Side-chain replacements in a nanobody against zebrafish grk7a

The target is the RGS domain of rhodopsin kinase grk7a from Danio rerio: FESLCEKQPIGKKLFRQYLSQGGPECTTAAEFLDDLNEWELSESAARDKARTNIINKFCKEGSKSSLTFLTGDVATKCKAVSDKDFEEVMGQVKTATKEFLKGKPFTEYQASPFFDKFL

Starting nanobody, numbered sequentially: QVQLVETGGGLVQPGGSLRLSCTASGFTSDEGIMYWVRQAPGKGLEWLSEIILDFGLTSYADSVKGRFTISRDNAKNTLYLQMNSLQPDDTAVYFCAKTLRLRLLGPNIPEYWGQGTQVTVSS

Predicted structure:
């Protein structure tokens, strides 16, 4: 089973490397999606702690990891998110974050040397 | 819990084509990574292709690039592997695998595996 992990295709590793080089918006989007995924899989006190961390890290005014690509109603909801509406708001933010990454960052990756290595 | 079932294997002549299917049942989402992996007789596993479901991003091992194509039917929760220009050394059991979720910055290890389908390329 461990040997399976050693020989995986490198396409995902190159995409991760590209996102790391894509600047603060791309890095923040990836961090948010990974942190939200951990919240979705968490239970009990760990789930409450993950929720609080996400609100403080990505949503509050003056946060270091602001989701600058959000616009309109979703951006307003993210800034005002509370424990009560967290799940509903994060569903909308998750969708918007994925749509952001599917736009220019994804198009630029496909045109990059990372992607050309696997054509 | 997700179950993966591969179909479409069989016997083909050198130069022939086959299309494998992997149908997911149980919990399903448009998230995670799906893979095609094969194991030739007496050999280890060889990772062939992947698709990152969240973004539709595909990749291939050098050994199959240009001959194999991974694709997905959005409506049927089914992953395909179109295999062209098959040769005897493509003979193997072919497996479908999937992660539960995508980790963009963290590691991904498939949690779900199918039982495999036999492909035999012989005259």

All structures and binding effects here are computational predictions, not experimental measurements.

1. If the binder's glutamate 50 is changed to threonine, the target is predicted to find it a tighter partner. In CDR2, Glu50 touches target Pro9 and hydrogen-bonds to the Lys12 backbone. After the replacement the pose shifts, bringing Thr50 against target Phe118, and binder Ile52 against target Phe15 and Phe118. An uncharged residue probably suits this nonpolar patch better. This variant becomes the reference.

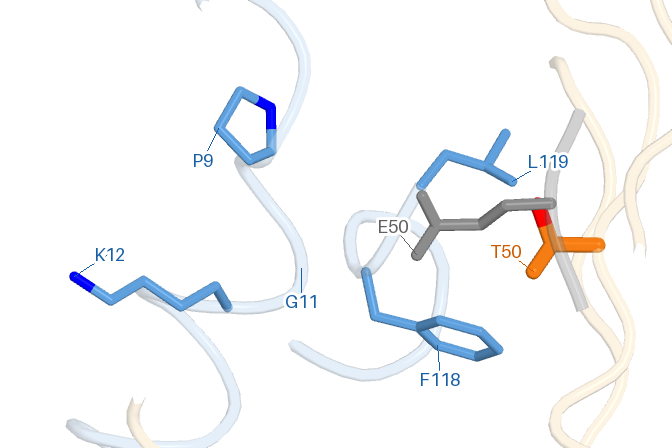
Glutamate 50 (gray) to threonine (orange), with target Pro9, Lys12 and Phe118 in blue. Dashes in these pictures mark polar contacts in a single prediction; some don't hold up in repeat predictions, and the text doesn't count them.

2. In the asparagine 108 to glutamine variant, the modelled bond with the target is far weaker than in the reference. Asn108, in CDR3, only grazes target Pro9 and Lys12, yet one extra methylene leaves the binder without a reliable placement. Such light contacts do not explain the loss.

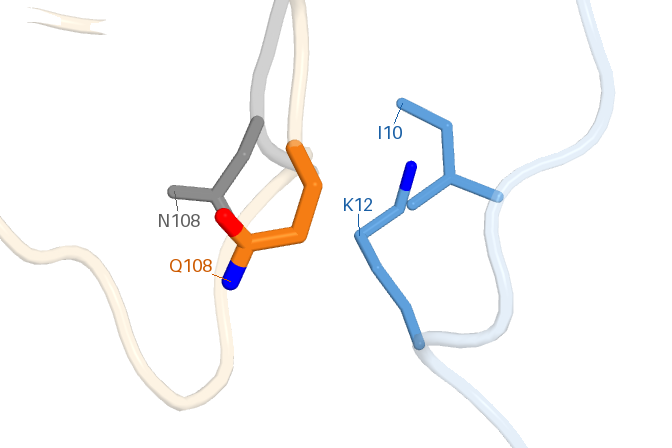
Asparagine 108 to glutamine, with target Ile10 and Lys12.

3. Bottom line on threonine 50 to tyrosine: predicted binding is essentially unaffected. Tyr50 trades target Phe118 for contact with Leu119 and a hydrogen bond to the Phe115 backbone, while binder Ile52 also loses target Phe118. Gains and losses seem to cancel, and Thr50 stays.

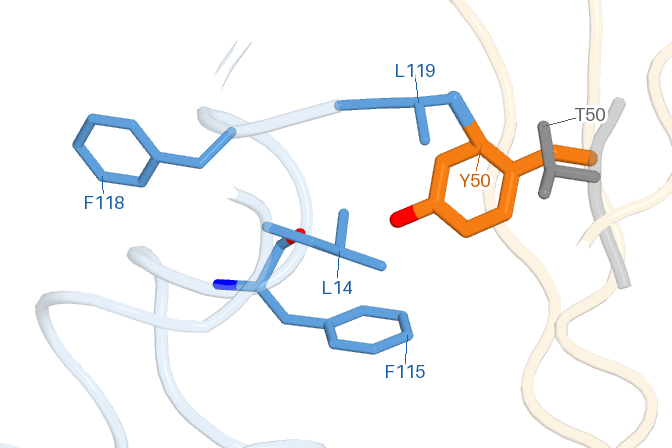
Threonine 50 to tyrosine, with target Phe115, Phe118 and Leu119.

4. Computed binding after changing isoleucine 109 to tryptophan is worse than that of the reference. Ile109 in CDR3 rests against target Cys5 and Glu6, whereas Trp109 keeps only Cys5. The bulky ring may drive the accompanying shift in pose, which separates binder Thr50 from target Phe118.

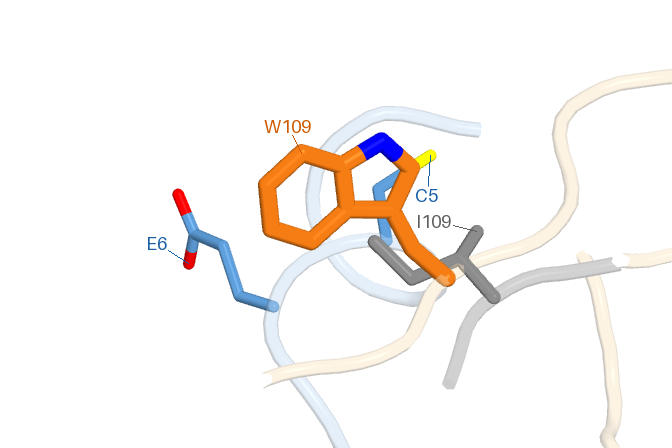
Isoleucine 109 to tryptophan, with target Cys5 and Glu6.

5. For the phenylalanine 55 to valine variant, binding is expected to deteriorate sharply. The CDR2 ring lies against target Lys98, Leu101, Lys102 and Phe106. Valine reaches only Leu101 and the binder shifts, suggesting that a short side chain cannot span this surface.

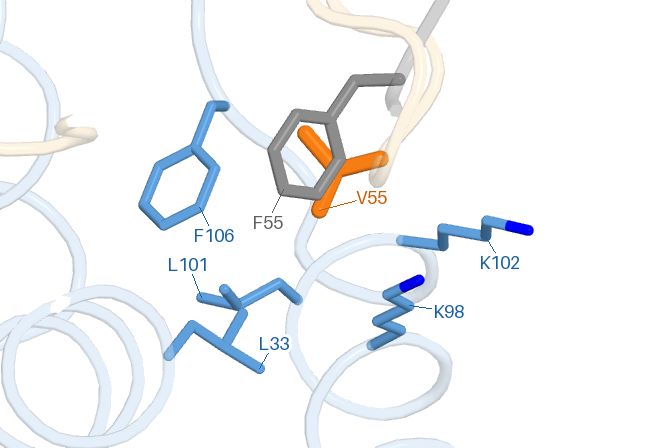
Phenylalanine 55 to valine, with target Lys98, Leu101, Lys102 and Phe106.

6. Changing glycine 106 to glutamate makes the binder a looser partner in the prediction. Gly106 in CDR3 just brushes target Lys12 and Asp34. Glutamate gains a salt bridge to target Arg16, but binder Ile52 and Leu57 lose target Phe15 and Phe115, respectively, which may outweigh it.

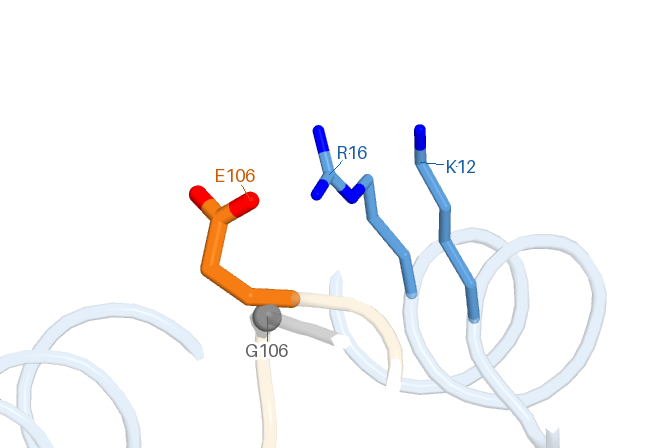
Glycine 106 to glutamate, with target Lys12 and Arg16.

7. In the glycine 106 to arginine variant, predicted binding is about as strong as in the reference. Arg106 forms salt bridges with target Asp35 and Glu38, and its backbone hydrogen-bonds to target Arg16. However, the pose shifts and packing on target Phe15 and Phe118 is lost, apparently offsetting the gain. Gly106 stays.

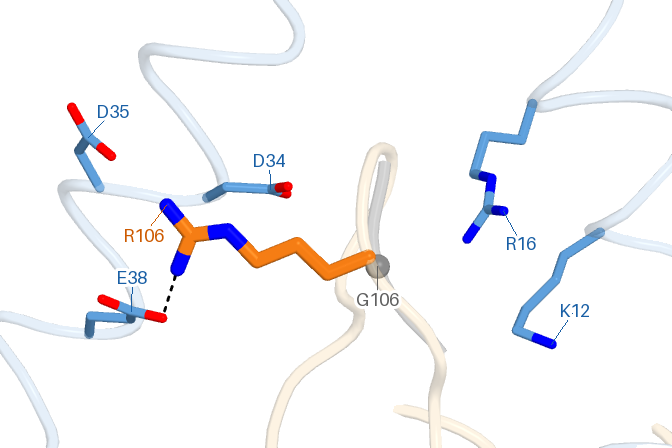
Glycine 106 to arginine, with target Arg16, Asp35 and Glu38.

8. The verdict on proline 107 to glycine: poorer predicted binding. Pro107 in CDR3 sits against target Lys12, while glycine only skims Ile10, Gly11 and Lys12. Besides removing that packing, swapping a rigid residue for a flexible one may loosen the loop.

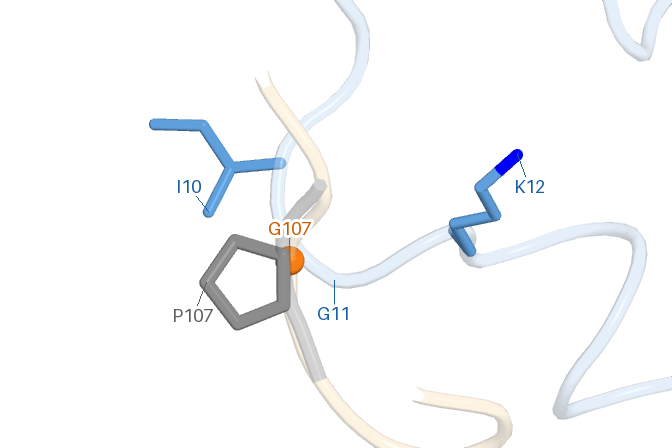
Proline 107 to glycine, with target Ile10, Gly11 and Lys12.

9. Modelled binding after changing glutamate 31 to glutamine is worse than that of the reference. Glu31 in CDR1 forms salt bridges with target Lys94 and Lys98, despite lying near the like-charged target Glu40. Neutral glutamine offers just a hydrogen bond to Lys94, so the attraction appears worth more than the repulsion costs.

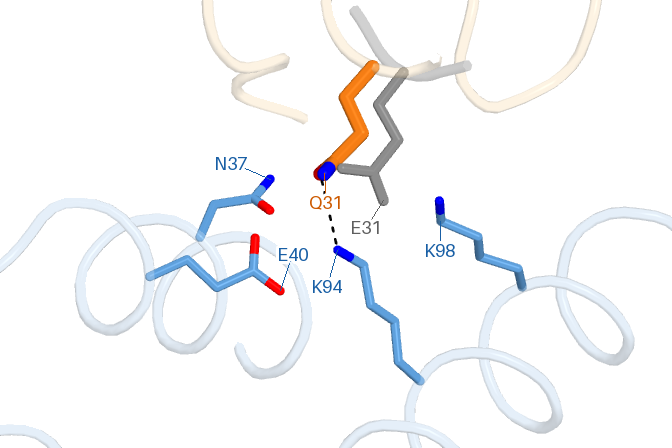
Glutamate 31 to glutamine, with target Glu40, Lys94 and Lys98.

10. For the threonine 58 to tyrosine variant, computed binding deteriorates. This CDR2 position is peripheral: threonine grazes target Phe115 and Phe118, and tyrosine grazes Phe118 and Leu119. The cost may be indirect, since binder Thr50 loses target Phe118 and binder Ile52 loses target Phe15.

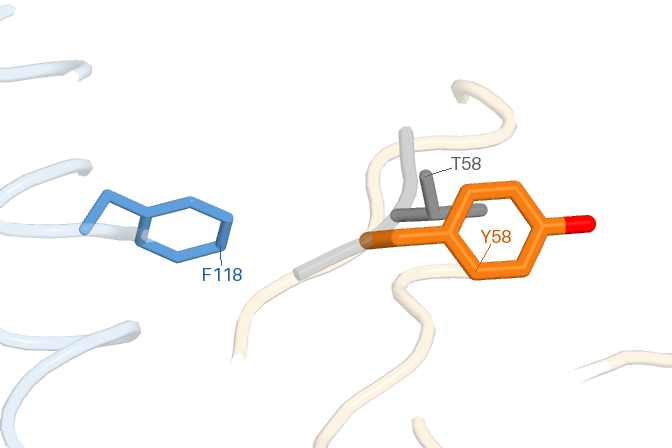
Threonine 58 to tyrosine, with target Phe118.

11. If leucine 104 is changed to aspartate, the target is predicted to find the binder a far looser partner. Leu104 in CDR3 nestles against target Phe15, Ala30 and Leu33, with its backbone hydrogen-bonded to Asp34. With aspartate, no dependable binding arrangement emerges, plausibly because burying a charge among nonpolar residues is costly.

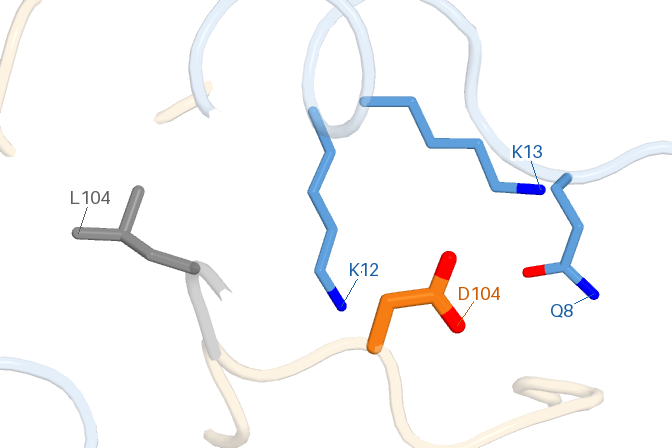
Leucine 104 to aspartate, with the old binder laid onto the new pose and target Gln8, Lys12 and Lys13 drawn.

12. In the phenylalanine 55 to leucine variant, the modelled association is far weaker than in the reference. Leucine retains target Lys98, Leu101 and Phe106 but misses Lys102, and binder Glu31 loses its salt bridge to target Lys98. Hydrophobicity alone seems a poor substitute for the flat ring.

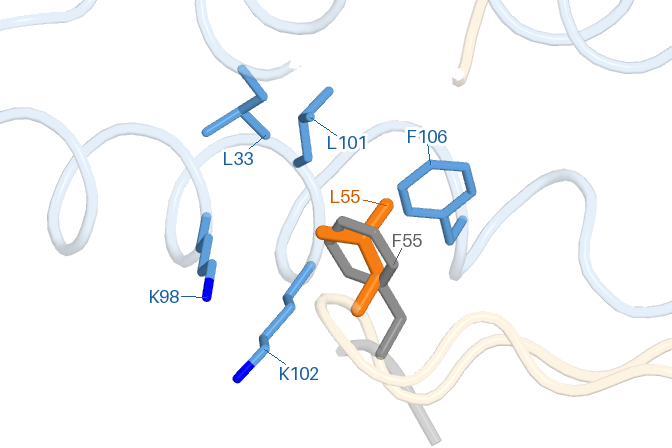
Phenylalanine 55 to leucine, with target Lys98, Leu101, Lys102 and Phe106.

13. Bottom line on leucine 102 to serine: much poorer predicted binding. Either residue at this CDR3 position hydrogen-bonds through its backbone to target Asn37, so the direct contact does not explain the result. The pose shifts, hinting that leucine helps support the loop's shape.

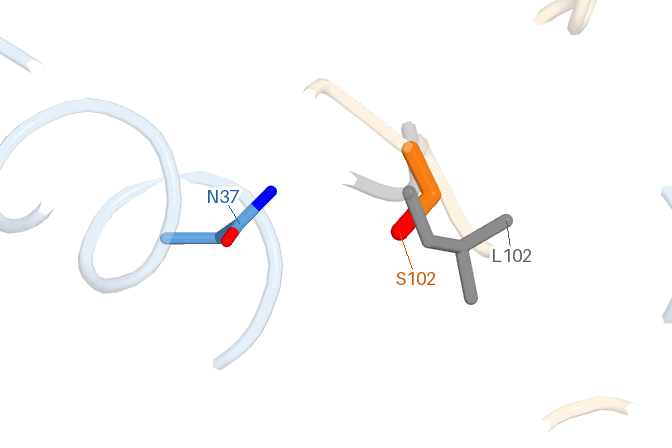
Leucine 102 to serine, with target Asn37.

14. Binding after changing asparagine 108 to valine is predicted to be worse than that of the reference. Valine presses on target Pro9 and Lys12, which asparagine hardly reaches, and its backbone hydrogen-bonds to target Gln8. Meanwhile binder Thr50 and Ile52 both lose target Phe118, so the local gain may compromise the wider fit.

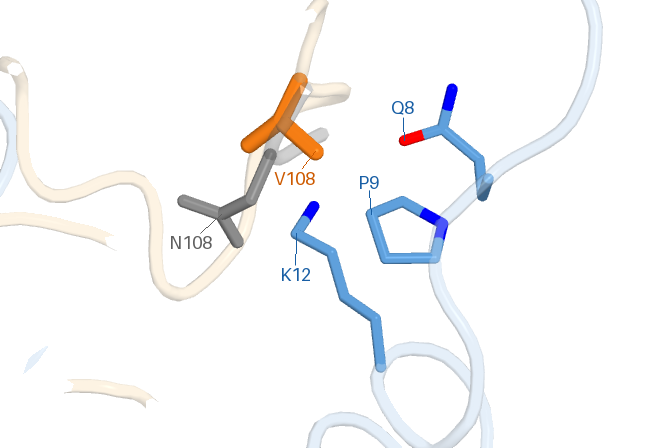
Asparagine 108 to valine, with target Gln8, Pro9 and Lys12.

15. For the threonine 50 to phenylalanine variant, binding is expected to improve slightly. Where threonine touches target Phe118, the ring reaches Ile10, Phe115 and Leu119, and binder Ser59 also gains target Phe115. Broader nonpolar contact may help, although tyrosine's neutral result suggests that a ring alone is not enough. This variant becomes the reference.

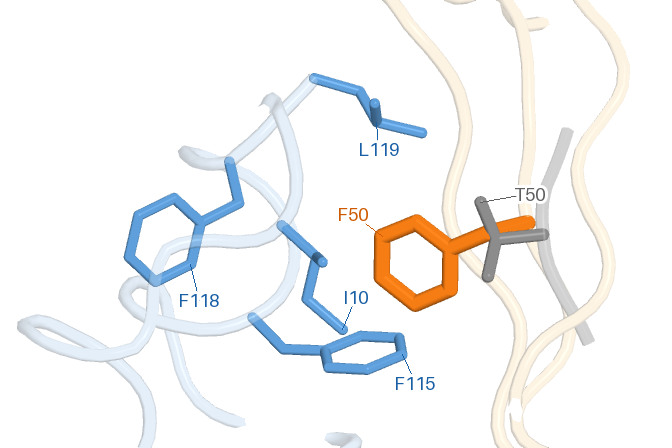
Threonine 50 to phenylalanine, with target Ile10, Phe115, Phe118 and Leu119.

16. Changing leucine 104 to methionine makes the binder a tighter partner in the prediction. Methionine keeps the contacts with target Phe15, Ala30 and Leu33 and the backbone hydrogen bond to Asp34, while adding packing against Asp34 and Phe106. Its longer, flexible, uncharged side chain probably fills the site more fully. Met104 joins Phe50 in the reference.

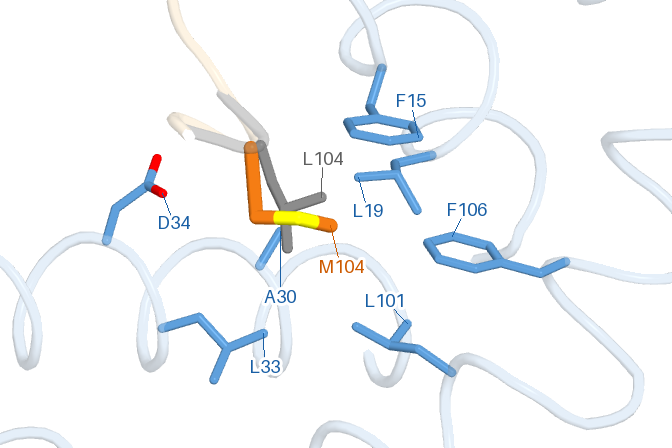
Leucine 104 to methionine, with target Phe15, Ala30, Leu33, Asp34 and Phe106.

17. In the phenylalanine 55 to methionine variant, computed binding is far weaker than in the reference. Methionine reaches target Lys98, Lys102 and Phe106 but loses Leu101. Taken with valine and leucine, this points to a need for phenylalanine's broad, rigid shape.

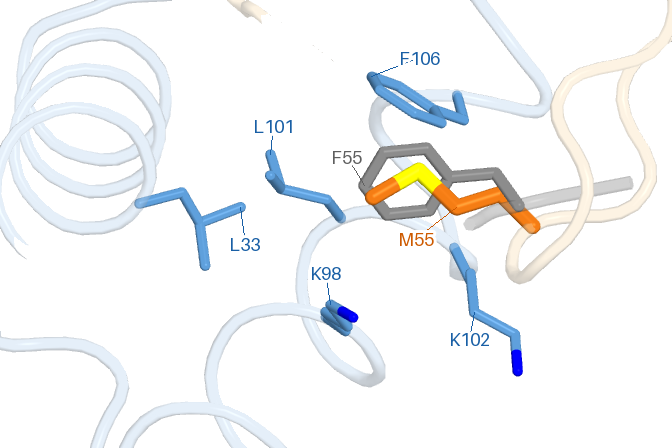
Phenylalanine 55 to methionine, with target Lys98, Leu101, Lys102 and Phe106.

18. The verdict on serine 59 to valine: predicted binding is about the same. This CDR2 residue moves from target Phe115 to Phe118, apparently an even exchange of aromatic neighbours. The reference keeps Ser59.

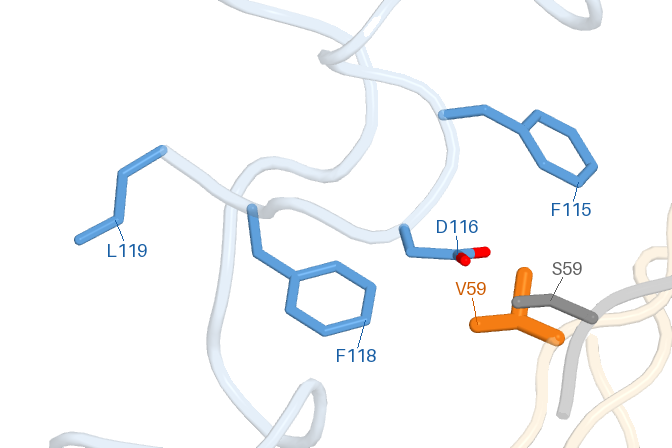
Serine 59 to valine, with target Phe115 and Phe118.

19. Modelled binding after changing isoleucine 52 to tyrosine is worse than that of the reference. Ile52 contacts target Leu14 and Phe15, whereas tyrosine keeps Phe15 and hydrogen-bonds to the Gly11 backbone. Binder Leu102 loses its contacts with target Phe15 and Asn37, suggesting that the larger ring disturbs CDR3.

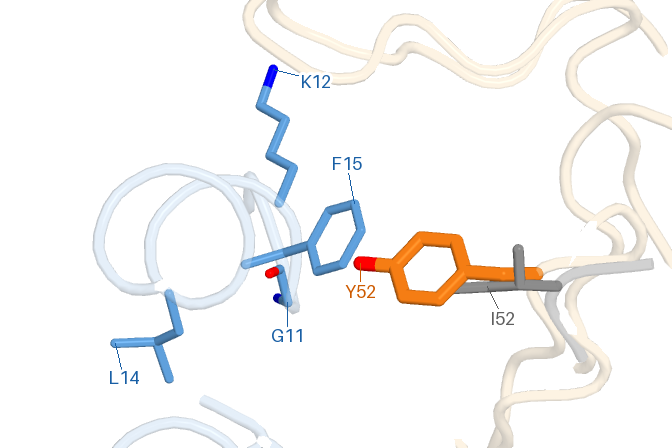
Isoleucine 52 to tyrosine, with target Gly11, Leu14 and Phe15.

The best design overall carries glutamate 50 to phenylalanine and leucine 104 to methionine: QVQLVETGGGLVQPGGSLRLSCTASGFTSDEGIMYWVRQAPGKGLEWLSFIILDFGLTSYADSVKGRFTISRDNAKNTLYLQMNSLQPDDTAVYFCAKTLRLRMLGPNIPEYWGQGTQVTVSS

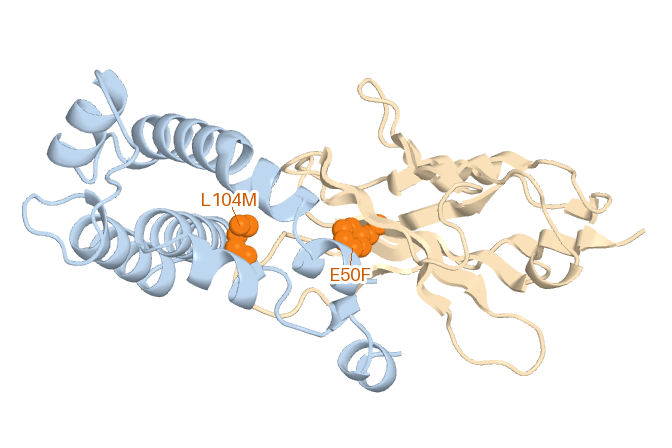
The final complex, with the target pale blue, the binder pale orange, and binder Phe50 and Met104 as orange spheres.

This design is predicted to bind far better than the starting nanobody, with moderate confidence in its modelled interface.

The predictions favor well-fitted nonpolar side chains at three binder positions. Position 104 does best with methionine against target Phe15, Ala30, Leu33 and Phe106. Position 55 calls for phenylalanine across target Lys98, Leu101, Lys102 and Phe106. Position 50 prefers an uncharged residue near target Phe118 and Leu119, with phenylalanine slightly ahead. Around these, the predictions favor keeping the binder's negative Glu31 opposite target Lys94 and Lys98, and preserving Leu102, Pro107 and Asn108 in CDR3.

They argue against acidic residues at binder positions 50, 104 and 106, nonaromatic substitutes at 55, and bulky rings at 52, 58 and 109. They also give little reason to add a salt bridge or hydrogen bond at the expense of existing nonpolar packing.